Interviewer: The target is a FlgN family protein from Shewanella, with this sequence: MVKPVSQSNKRELVMGLVKGIRQDIEDYRQLKSLLNRQRELMQRRDNQGLNEHNKLQSSLCNSLMVKASDRGLLLQDLGFAGDASGMQALIARLPKASSEQVANLWDNLLGLVRESKQINEDNGKLLVAQQEVINQLLNPSNELAIDYGDLR

The binder is an 86-residue minibinder that starts as: MSEKEEEEEIVKEIIEEQEKLQKKLEEVLKSPESKPEKVKKIIEIIKQFEELFNDFLEEELGEEIEILVLQRGYQIIYGFFLAFAI

A model of the two together, with the target as the first chain:
């Protein structure tokens, strides 16, 4: 037997979503700070600092991943898809004032996620540049190295 | 085989494991499973990589090379997490 979702229950679920998005916004600001510090540690070649830093950054990422799963379950309890398309569908159905508030919070979170992704990609490029000598030692074969010289 | 050639082979193995890690994560993202089930699988894959990371640290590789190569695995993990978090 399927239980109907009451108006008061829907309000509680939406309030839970808003609270979670606000918490995630603060956590993503911290993640951006950690990603920037990670870059500084890599540039200084601070290997012990990187090892300790990775523990902090992974812990925060795991927490955020669990909270994203929880957000998906809340969306499903409201009758929407448990992903970003479900969030957009929910926002479209909220009363005007609430819709604008949740949309602004959601857009803030998405912006922080995109910024964090860009910093992580930039850090990955730094690692590739620092590993150039190792990559040359791993990739050159006696025959392939000659072929690359010809392909210019 | 010299010690330098052995280090190069181990670093190559690490890079291959990082490519496998990326492929496993992509397969989870594309799967039809529920988001909670995907989270469980991603956490387990990350744990397996962290165990591999610790095993390579015990190989007493050159400290600079070891950390920089292994750090690439964490950047892959963070990139996939950030793609999943939406």
């Amino acid at each position: 037997m399927v239980k109907p979702v009451s108006q008061s229950n829907k309000r509680e679920l939406v309030m839970g979503l808003v609270k979670g998005i606000r918490q995630d916004i603060e956590d993503y600001r911290q993640l951006k700070s950690l990603l920037n510090r990670q870059r500084e540690l890599m540039q200084r070649r601070d290997n012990q600092g990187l090892n300790e830093h990775n523990k902090l950054q992974s812990s925060l990422c795991n927490s955020l991943m669990v909270k994203a799963s929880d957000r998906g379950l809340l969306l499903q309890d409201l009758g929407f898809a448990g992903d970003a398309s479900g969030m957009q569908a929910l926002i479209a159905r909220l009363p005007k004032a609430s819709s604008e508030q949740v949309a602004n919070l959601w857009d803030n979170l998405l912006g922080l996620v995109r910024e964090s992704k860009q910093i992580n990609e930039d850090n990955g490029k730094l690692l590739v540049a620092q590993q150039e000598v190792i990559n040359q030692l791993l990739n050159p074969s006696n025959e392939l190295a000659i072929d690359y010289g010809d392909l210019r | 085989m010299s010690e330098k050639e052995e280090e190069e082979e181990i670093v190559k193995e690490i890079i291959e494991e990082q490519e496998k890690l990326q492929k496993k994560l992509e397969e989870v993202l594309k799967s039809p499973e529920s988001k909670p089930e995907k989270v469980k699988k991603i956490i387990e894959i990350i744990k397996q990589f962290e165990e591999l990371f610790n095993d390579f640290l015990e190989e007493e590789l050159g400290e600079e090379i070891e950390i920089l190569v292994l750090q690439r695995g964490y950047q892959i993990i963070y990139g996939f997490f950030l793609a999943f978090a939406i």

Where do they meet?

Designer: The site is mostly helical. The binder's third helix runs past target residues N47, L127, N54 and C61, its second helix lies against target M65 and L73, and its tail reaches target W106, L110 and V113. All structures and changes in binding here are computed, not measured.

Interviewer: The first trial is L68G, removing a third-helix leucine that rests on target Q130. Does it leave binding intact?

Designer: Yes, and it improves predicted binding, so L68G enters the parent sequence, the best design so far. The glycine only grazes target Q131 and I134, while binder Y78 gains a hydrogen bond to target N54. Removing bulk may let the helix settle better.

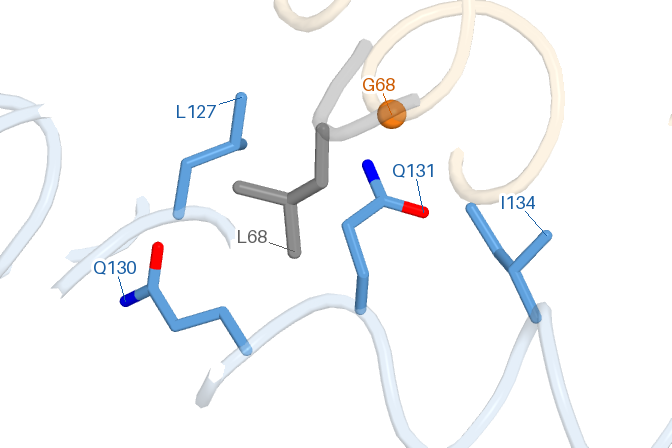
L68G near target Q130, Q131 and I134, with the old side chain gray, the new residue orange and the target's residues blue. The close-ups each come from a single predicted structure, whose polar contacts are dashed; the text follows the consensus of the predictions, so the two can differ.

Interviewer: Y78R replaces that third-helix tyrosine, which hydrogen-bonds to target N54 and S58 and lies against Q57 and C61. Is it an upgrade over the parent sequence?

Designer: No, it's a predicted downgrade. Arginine touches target L35, Q57, C61 and N120, but the tyrosine's hydrogen bonds go, as does the one from binder Q75 to target Q38. This spot may prefer a ring to a flexible, charged chain.

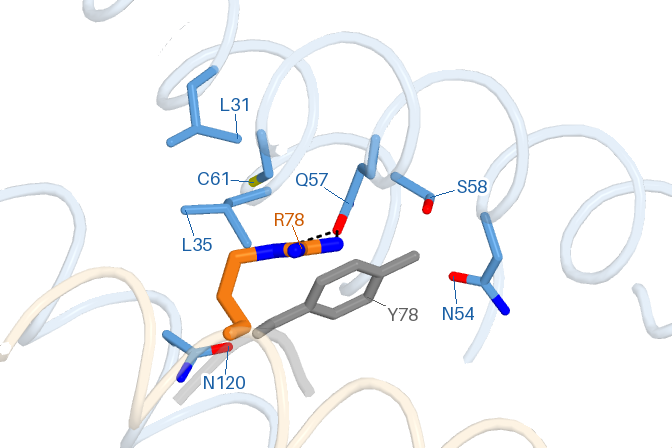
Y78R among target L35, N54, Q57, S58 and C61.

Interviewer: P36S changes a second-helix proline that leans on target L73. Is the binder likely to be stickier?

Designer: No, predicted binding is about the same, and proline stays. Serine just brushes target S69, which suggests the L73 contact is dispensable.

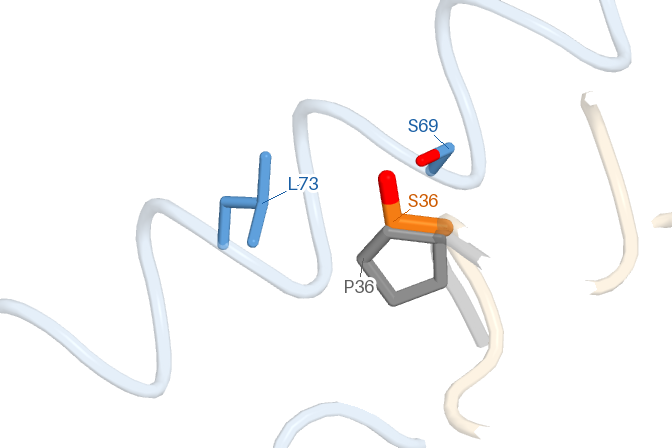
P36S beside target S69 and L73.

Interviewer: Next come V11I, P36S, Y78R and F81L together. The first-helix valine has no steady contact, and the third-helix phenylalanine touches target C61 and M65. Does binding hold up?

Designer: No, predicted binding is severely impaired, and the binder has no reliable placement. Y78R is unfavorable alone, but I can't assign the larger loss to any one replacement.

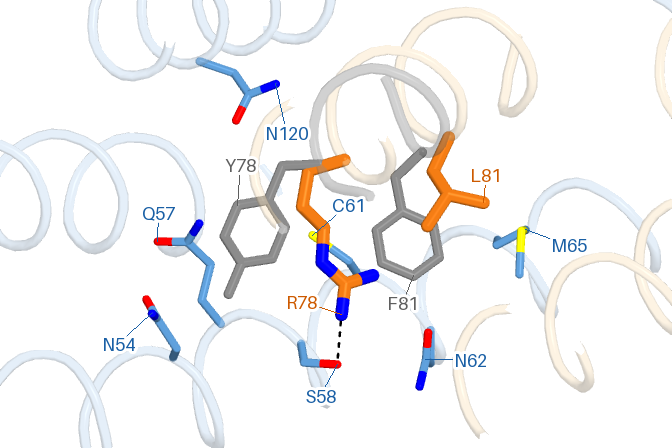
Y78R and F81L with target Q57, S58, C61 and M65.

Interviewer: What about I46R, Q71E, A85S and I86L? Binder I46, in the second helix, has no steady partner. Third-helix Q71 hydrogen-bonds to target N54 and touches L50 and L127. In the tail, A85 makes a backbone hydrogen bond to target R71, and I86 sits against target W106, L110 and V113. Is this an upgrade?

Designer: No, it's a large predicted downgrade, with no trustworthy bound structure. Charge near the target's leucines could contribute, but nothing isolates that.

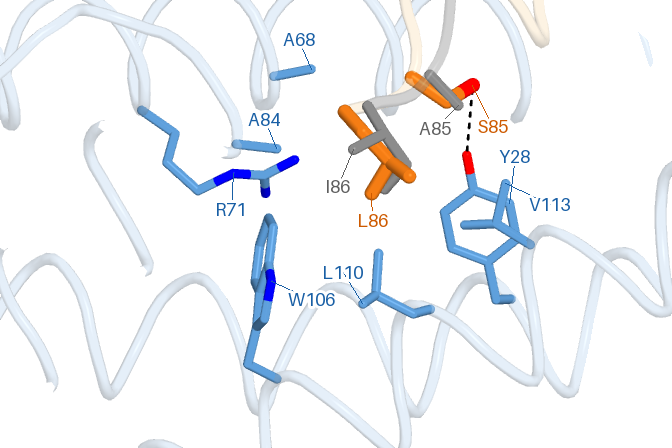
I86L and A85S near target R71, W106, L110 and V113.

Interviewer: P36L puts leucine in place of the proline beside target L73. Is that likely to be stickier?

Designer: No, it's predicted to be far less sticky, and its position on the target is uncertain. Since serine is tolerated, losing proline seems insufficient as a reason, and no contacts are available to explain it.

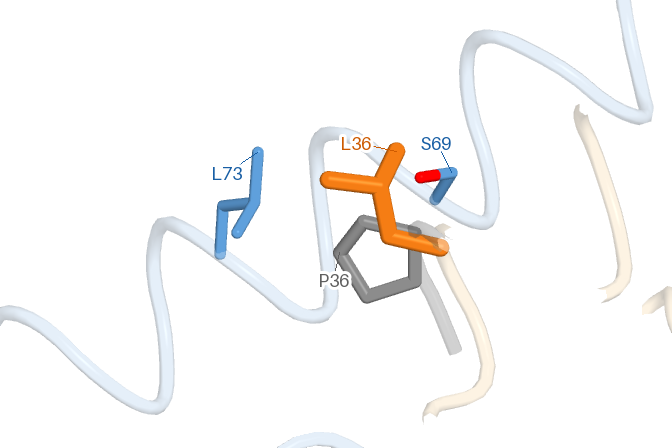
P36L beside target S69 and L73.

Interviewer: Now take K4L, E8I, Y74I and A85D. In the first helix, K4 has no regular contact and E8 grazes target L137. Third-helix Y74 rests on target N54, and A85 has its backbone bond to target R71. Does binding survive?

Designer: No, it's expected to suffer badly, and no dependable arrangement emerges. Losing the ring or charging the tail might be responsible, but the effects can't be separated.

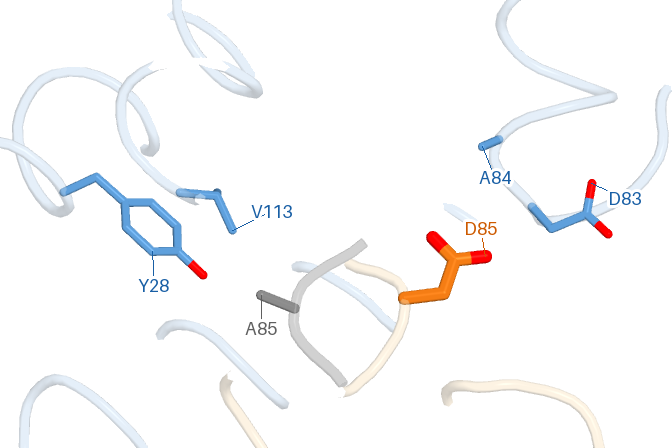
A85D, with the variant laid onto the earlier design's pose, near target Y28, D83, A84 and V113.

Interviewer: F84R replaces a phenylalanine at the end of the third helix that lies on target M65. Is it an upgrade?

Designer: No, the prediction is a downgrade. Arginine finds no lasting partner, and binder Y78 loses its hydrogen bond to target S58. The methionine probably favors a nonpolar neighbor.

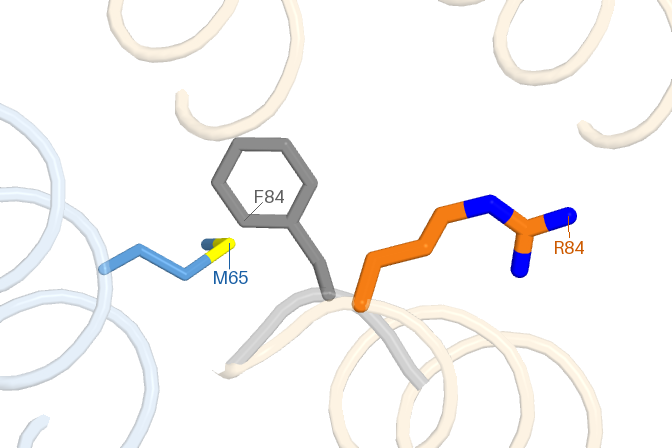
F84R beside target M65.

Interviewer: Q71L swaps out the glutamine that bonds to target N54 and touches L50 and L127. Is the binder likely to stick better?

Designer: No, it's computed to be less sticky. Leucine meets target M42 and L127, but its side chain cannot hydrogen-bond, and binder Q75 also loses its bond to target N120. The new packing may not repay those polar losses.

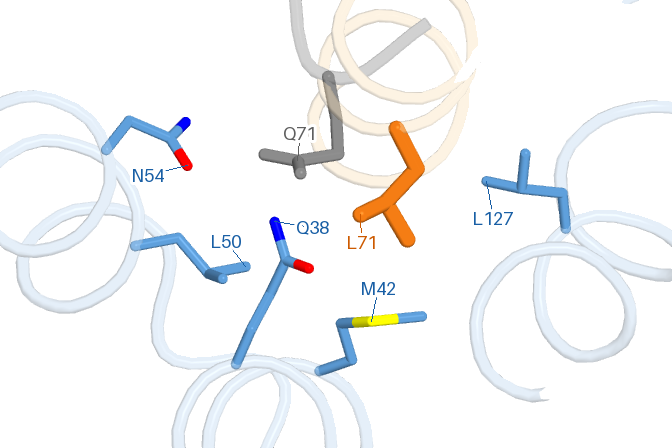
Q71L among target M42, L50, N54 and L127.

Interviewer: E63W replaces a glutamate early in the third helix that only skims target N47. Does it leave binding intact?

Designer: No, it impairs modelled binding. Tryptophan settles against target R45 and N47, and packing grows elsewhere, so the contacts don't explain the loss.

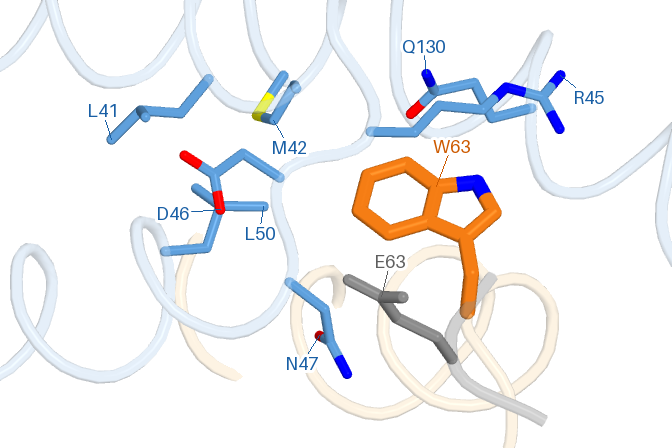
E63W, with the old binder laid onto the new pose, near target R45 and N47.

Interviewer: Consider K12E, I65V, I67V and Q71D. First-helix K12 and third-helix I65 lack steady contacts, binder I67 touches target N47, and Q71 still bonds to target N54. Do they upgrade the parent sequence?

Designer: No, they're a steep predicted downgrade, leaving no convincing docked position. Aspartate may be poorly suited beside target L50 and L127, though the other replacements could matter too.

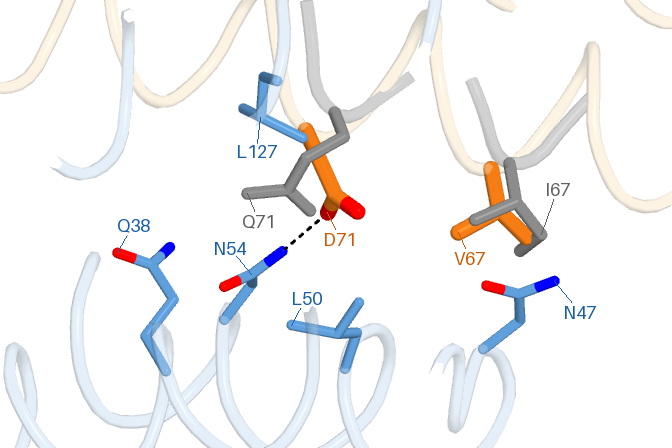
Q71D and I67V near target N47, L50, N54 and L127.

Interviewer: Y78F removes the hydroxyl from the tyrosine that bonds to target N54 and S58. Is that likely to make the binder stickier?

Designer: Yes, it's predicted to be stickier, and Y78F joins the parent sequence. Phenylalanine fits against target Q38, Q57 and S58, while binder E50 now hydrogen-bonds to S58. Taken with the arginine result, this suggests the ring matters more than the hydroxyl.

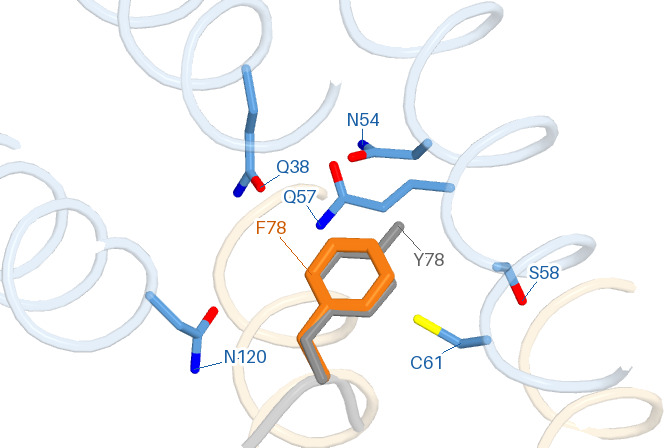
Y78F among target Q38, N54, Q57 and S58.

Interviewer: F84M puts methionine where phenylalanine meets target M65. Is binding preserved?

Designer: Yes, it's essentially untouched in the prediction, and the parent sequence keeps F84. Methionine retains the contact that arginine loses, so nonpolar character seems sufficient here.

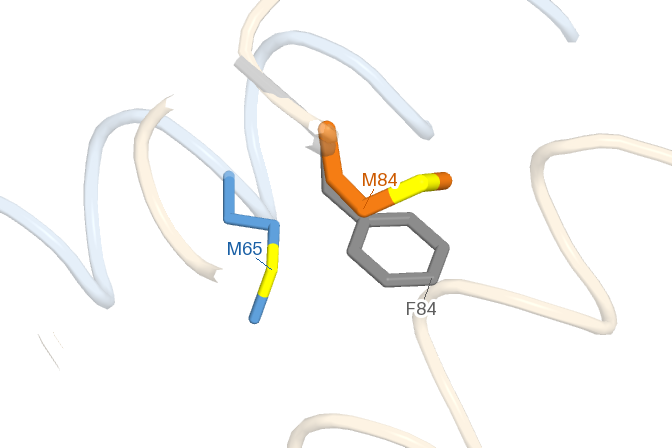
F84M beside target M65.

Interviewer: F81D replaces a ring that now touches target Y28, L31, C61, L64 and M65. Is it an upgrade?

Designer: No, it's a major computed downgrade. Of those partners, aspartate keeps only C61. Placing a charge in this largely nonpolar patch probably strips water from it without compensation.

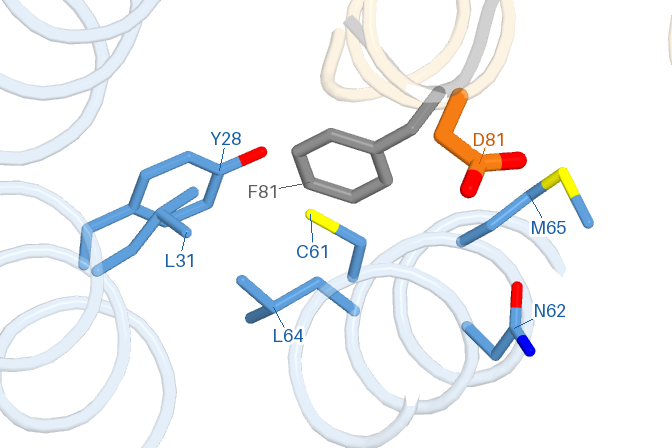
F81D among target Y28, L31, C61, L64 and M65.

Interviewer: Next are N54D, I67M, Q71I and F81P. The binder's own N54, in the second helix, has no steady contact. Its I67 touches target R45 and N47, Q71 meets target N54 and L127, and F81 covers that nonpolar patch. Is this likely to be stickier?

Designer: Yes, it's expected to be stickier, and all four enter the parent sequence. Binder D54 forms a salt bridge with target K55 and a hydrogen bond to N51, despite the like charge of target E52 nearby. M67 adds target L50, L127 and Q130, and I71 meets target M42, G124, L127 and Q131. P81 touches only target C61. The gains may outweigh the lost ring, but no replacement earns individual credit, particularly as Q71L alone fares worse.

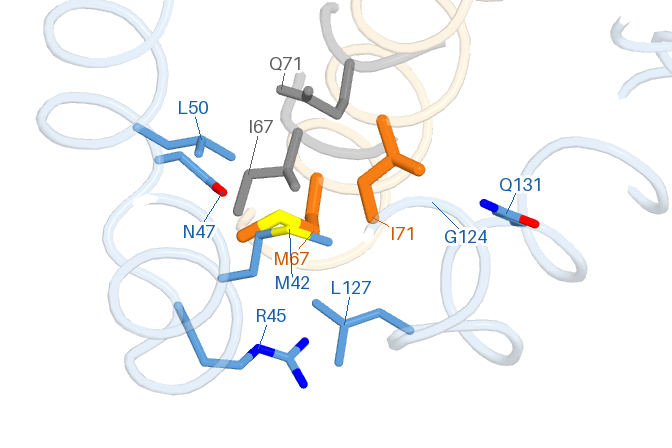
I67M and Q71I among target M42, R45, N47, L50 and L127.

Interviewer: P81A replaces that new proline against target C61. Does it leave binding intact?

Designer: Yes, and predicted binding improves, so it's carried forward. Alanine touches target C61 and M65, and binder A85 gains a backbone hydrogen bond to target Y28 and contact with L64. Alanine restores the backbone NH that proline lacks, which probably steadies the helix and positions the tail.

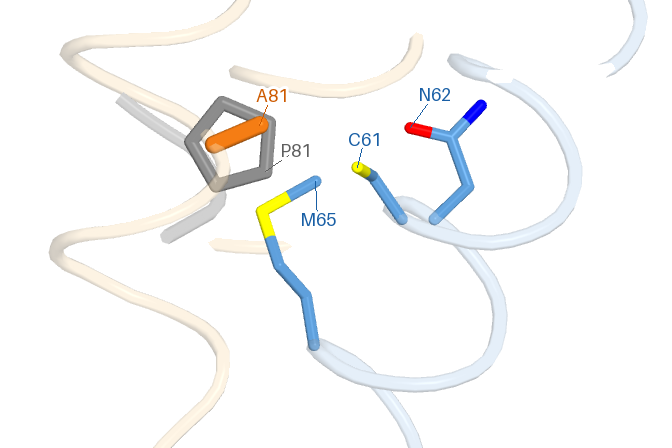
P81A beside target C61, N62 and M65.

Interviewer: What of P36Y, L82S, A83W and I86V? P36 leans on target L73. In the third helix, L82 lies against target S116, K117 and N120, and A83 grazes K117. I86 nestles among target W106, L109, L110 and V113, with a backbone bond to R71. Is this an upgrade?

Designer: No, it's a modelled downgrade. Y36 only brushes target S69, S82 and W83 touch target K117, and V86 keeps just target W106. Shrinking binder residues 82 and 86 plausibly costs packing, though neither is isolated here.

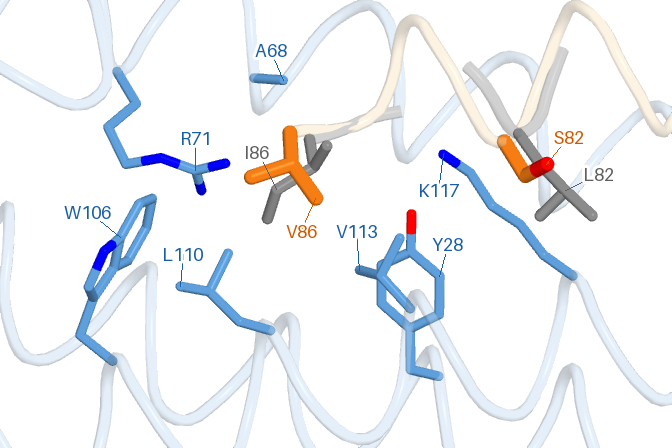
I86V and L82S near target W106, L110, V113 and K117.

Interviewer: I86N alone replaces the isoleucine in that hydrophobic cluster. Is it likely to be stickier?

Designer: No, it's predicted to be less sticky. Asparagine retains only target V113, and the tail loses its backbone bonds to target R71 and Y28. A polar amide probably anchors poorly there.

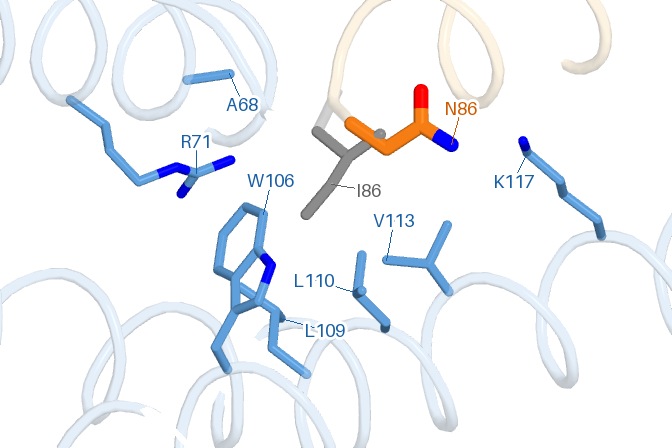
I86N among target R71, W106, L109, L110 and V113.

Interviewer: Which design comes out best overall?

Designer: The one carrying N54D, I67M, L68G, Q71I, Y78F and F81A relative to the start. Its predicted binding is far better, and its interface is modelled with confidence. Its sequence is: MSEKEEEEEIVKEIIEEQEKLQKKLEEVLKSPESKPEKVKKIIEIIKQFEELFDDFLEEELGEEIEMGVLIRGYQIIFGFALAFAI

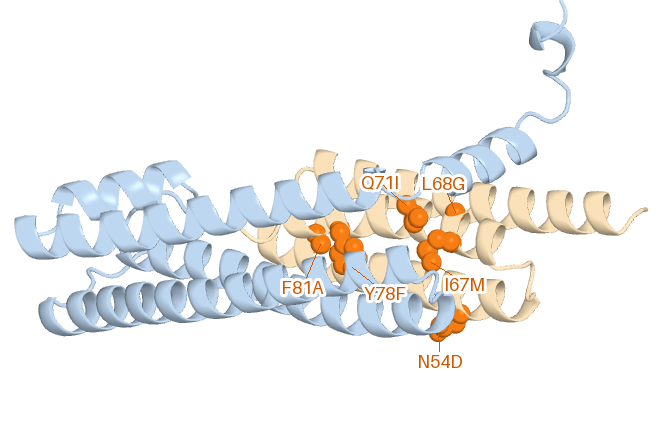
The whole final complex, with the target pale blue, the binder pale orange and the side chains that differ from the start as orange spheres.

Interviewer: So what does this target want from a binder?

Designer: The predictions favor a largely nonpolar face along the third helix and tail. Single replacements support phenylalanine at binder position 78 against target Q57 and S58, phenylalanine or methionine at 84 against target M65, and isoleucine at 86 by target W106. They also favor glycine over leucine at 68 and alanine over proline at 81.

Evidence from combinations is less certain, but points to methionine at binder position 67 and isoleucine at 71 near target L127, leucine at 82, and aspartate at 54 facing target K55.

On the binder, the predictions argue against arginine at 78 or 84, aspartate at 81, asparagine at 86, tryptophan at 63, and leucine at 36 or, as a lone replacement, at 71.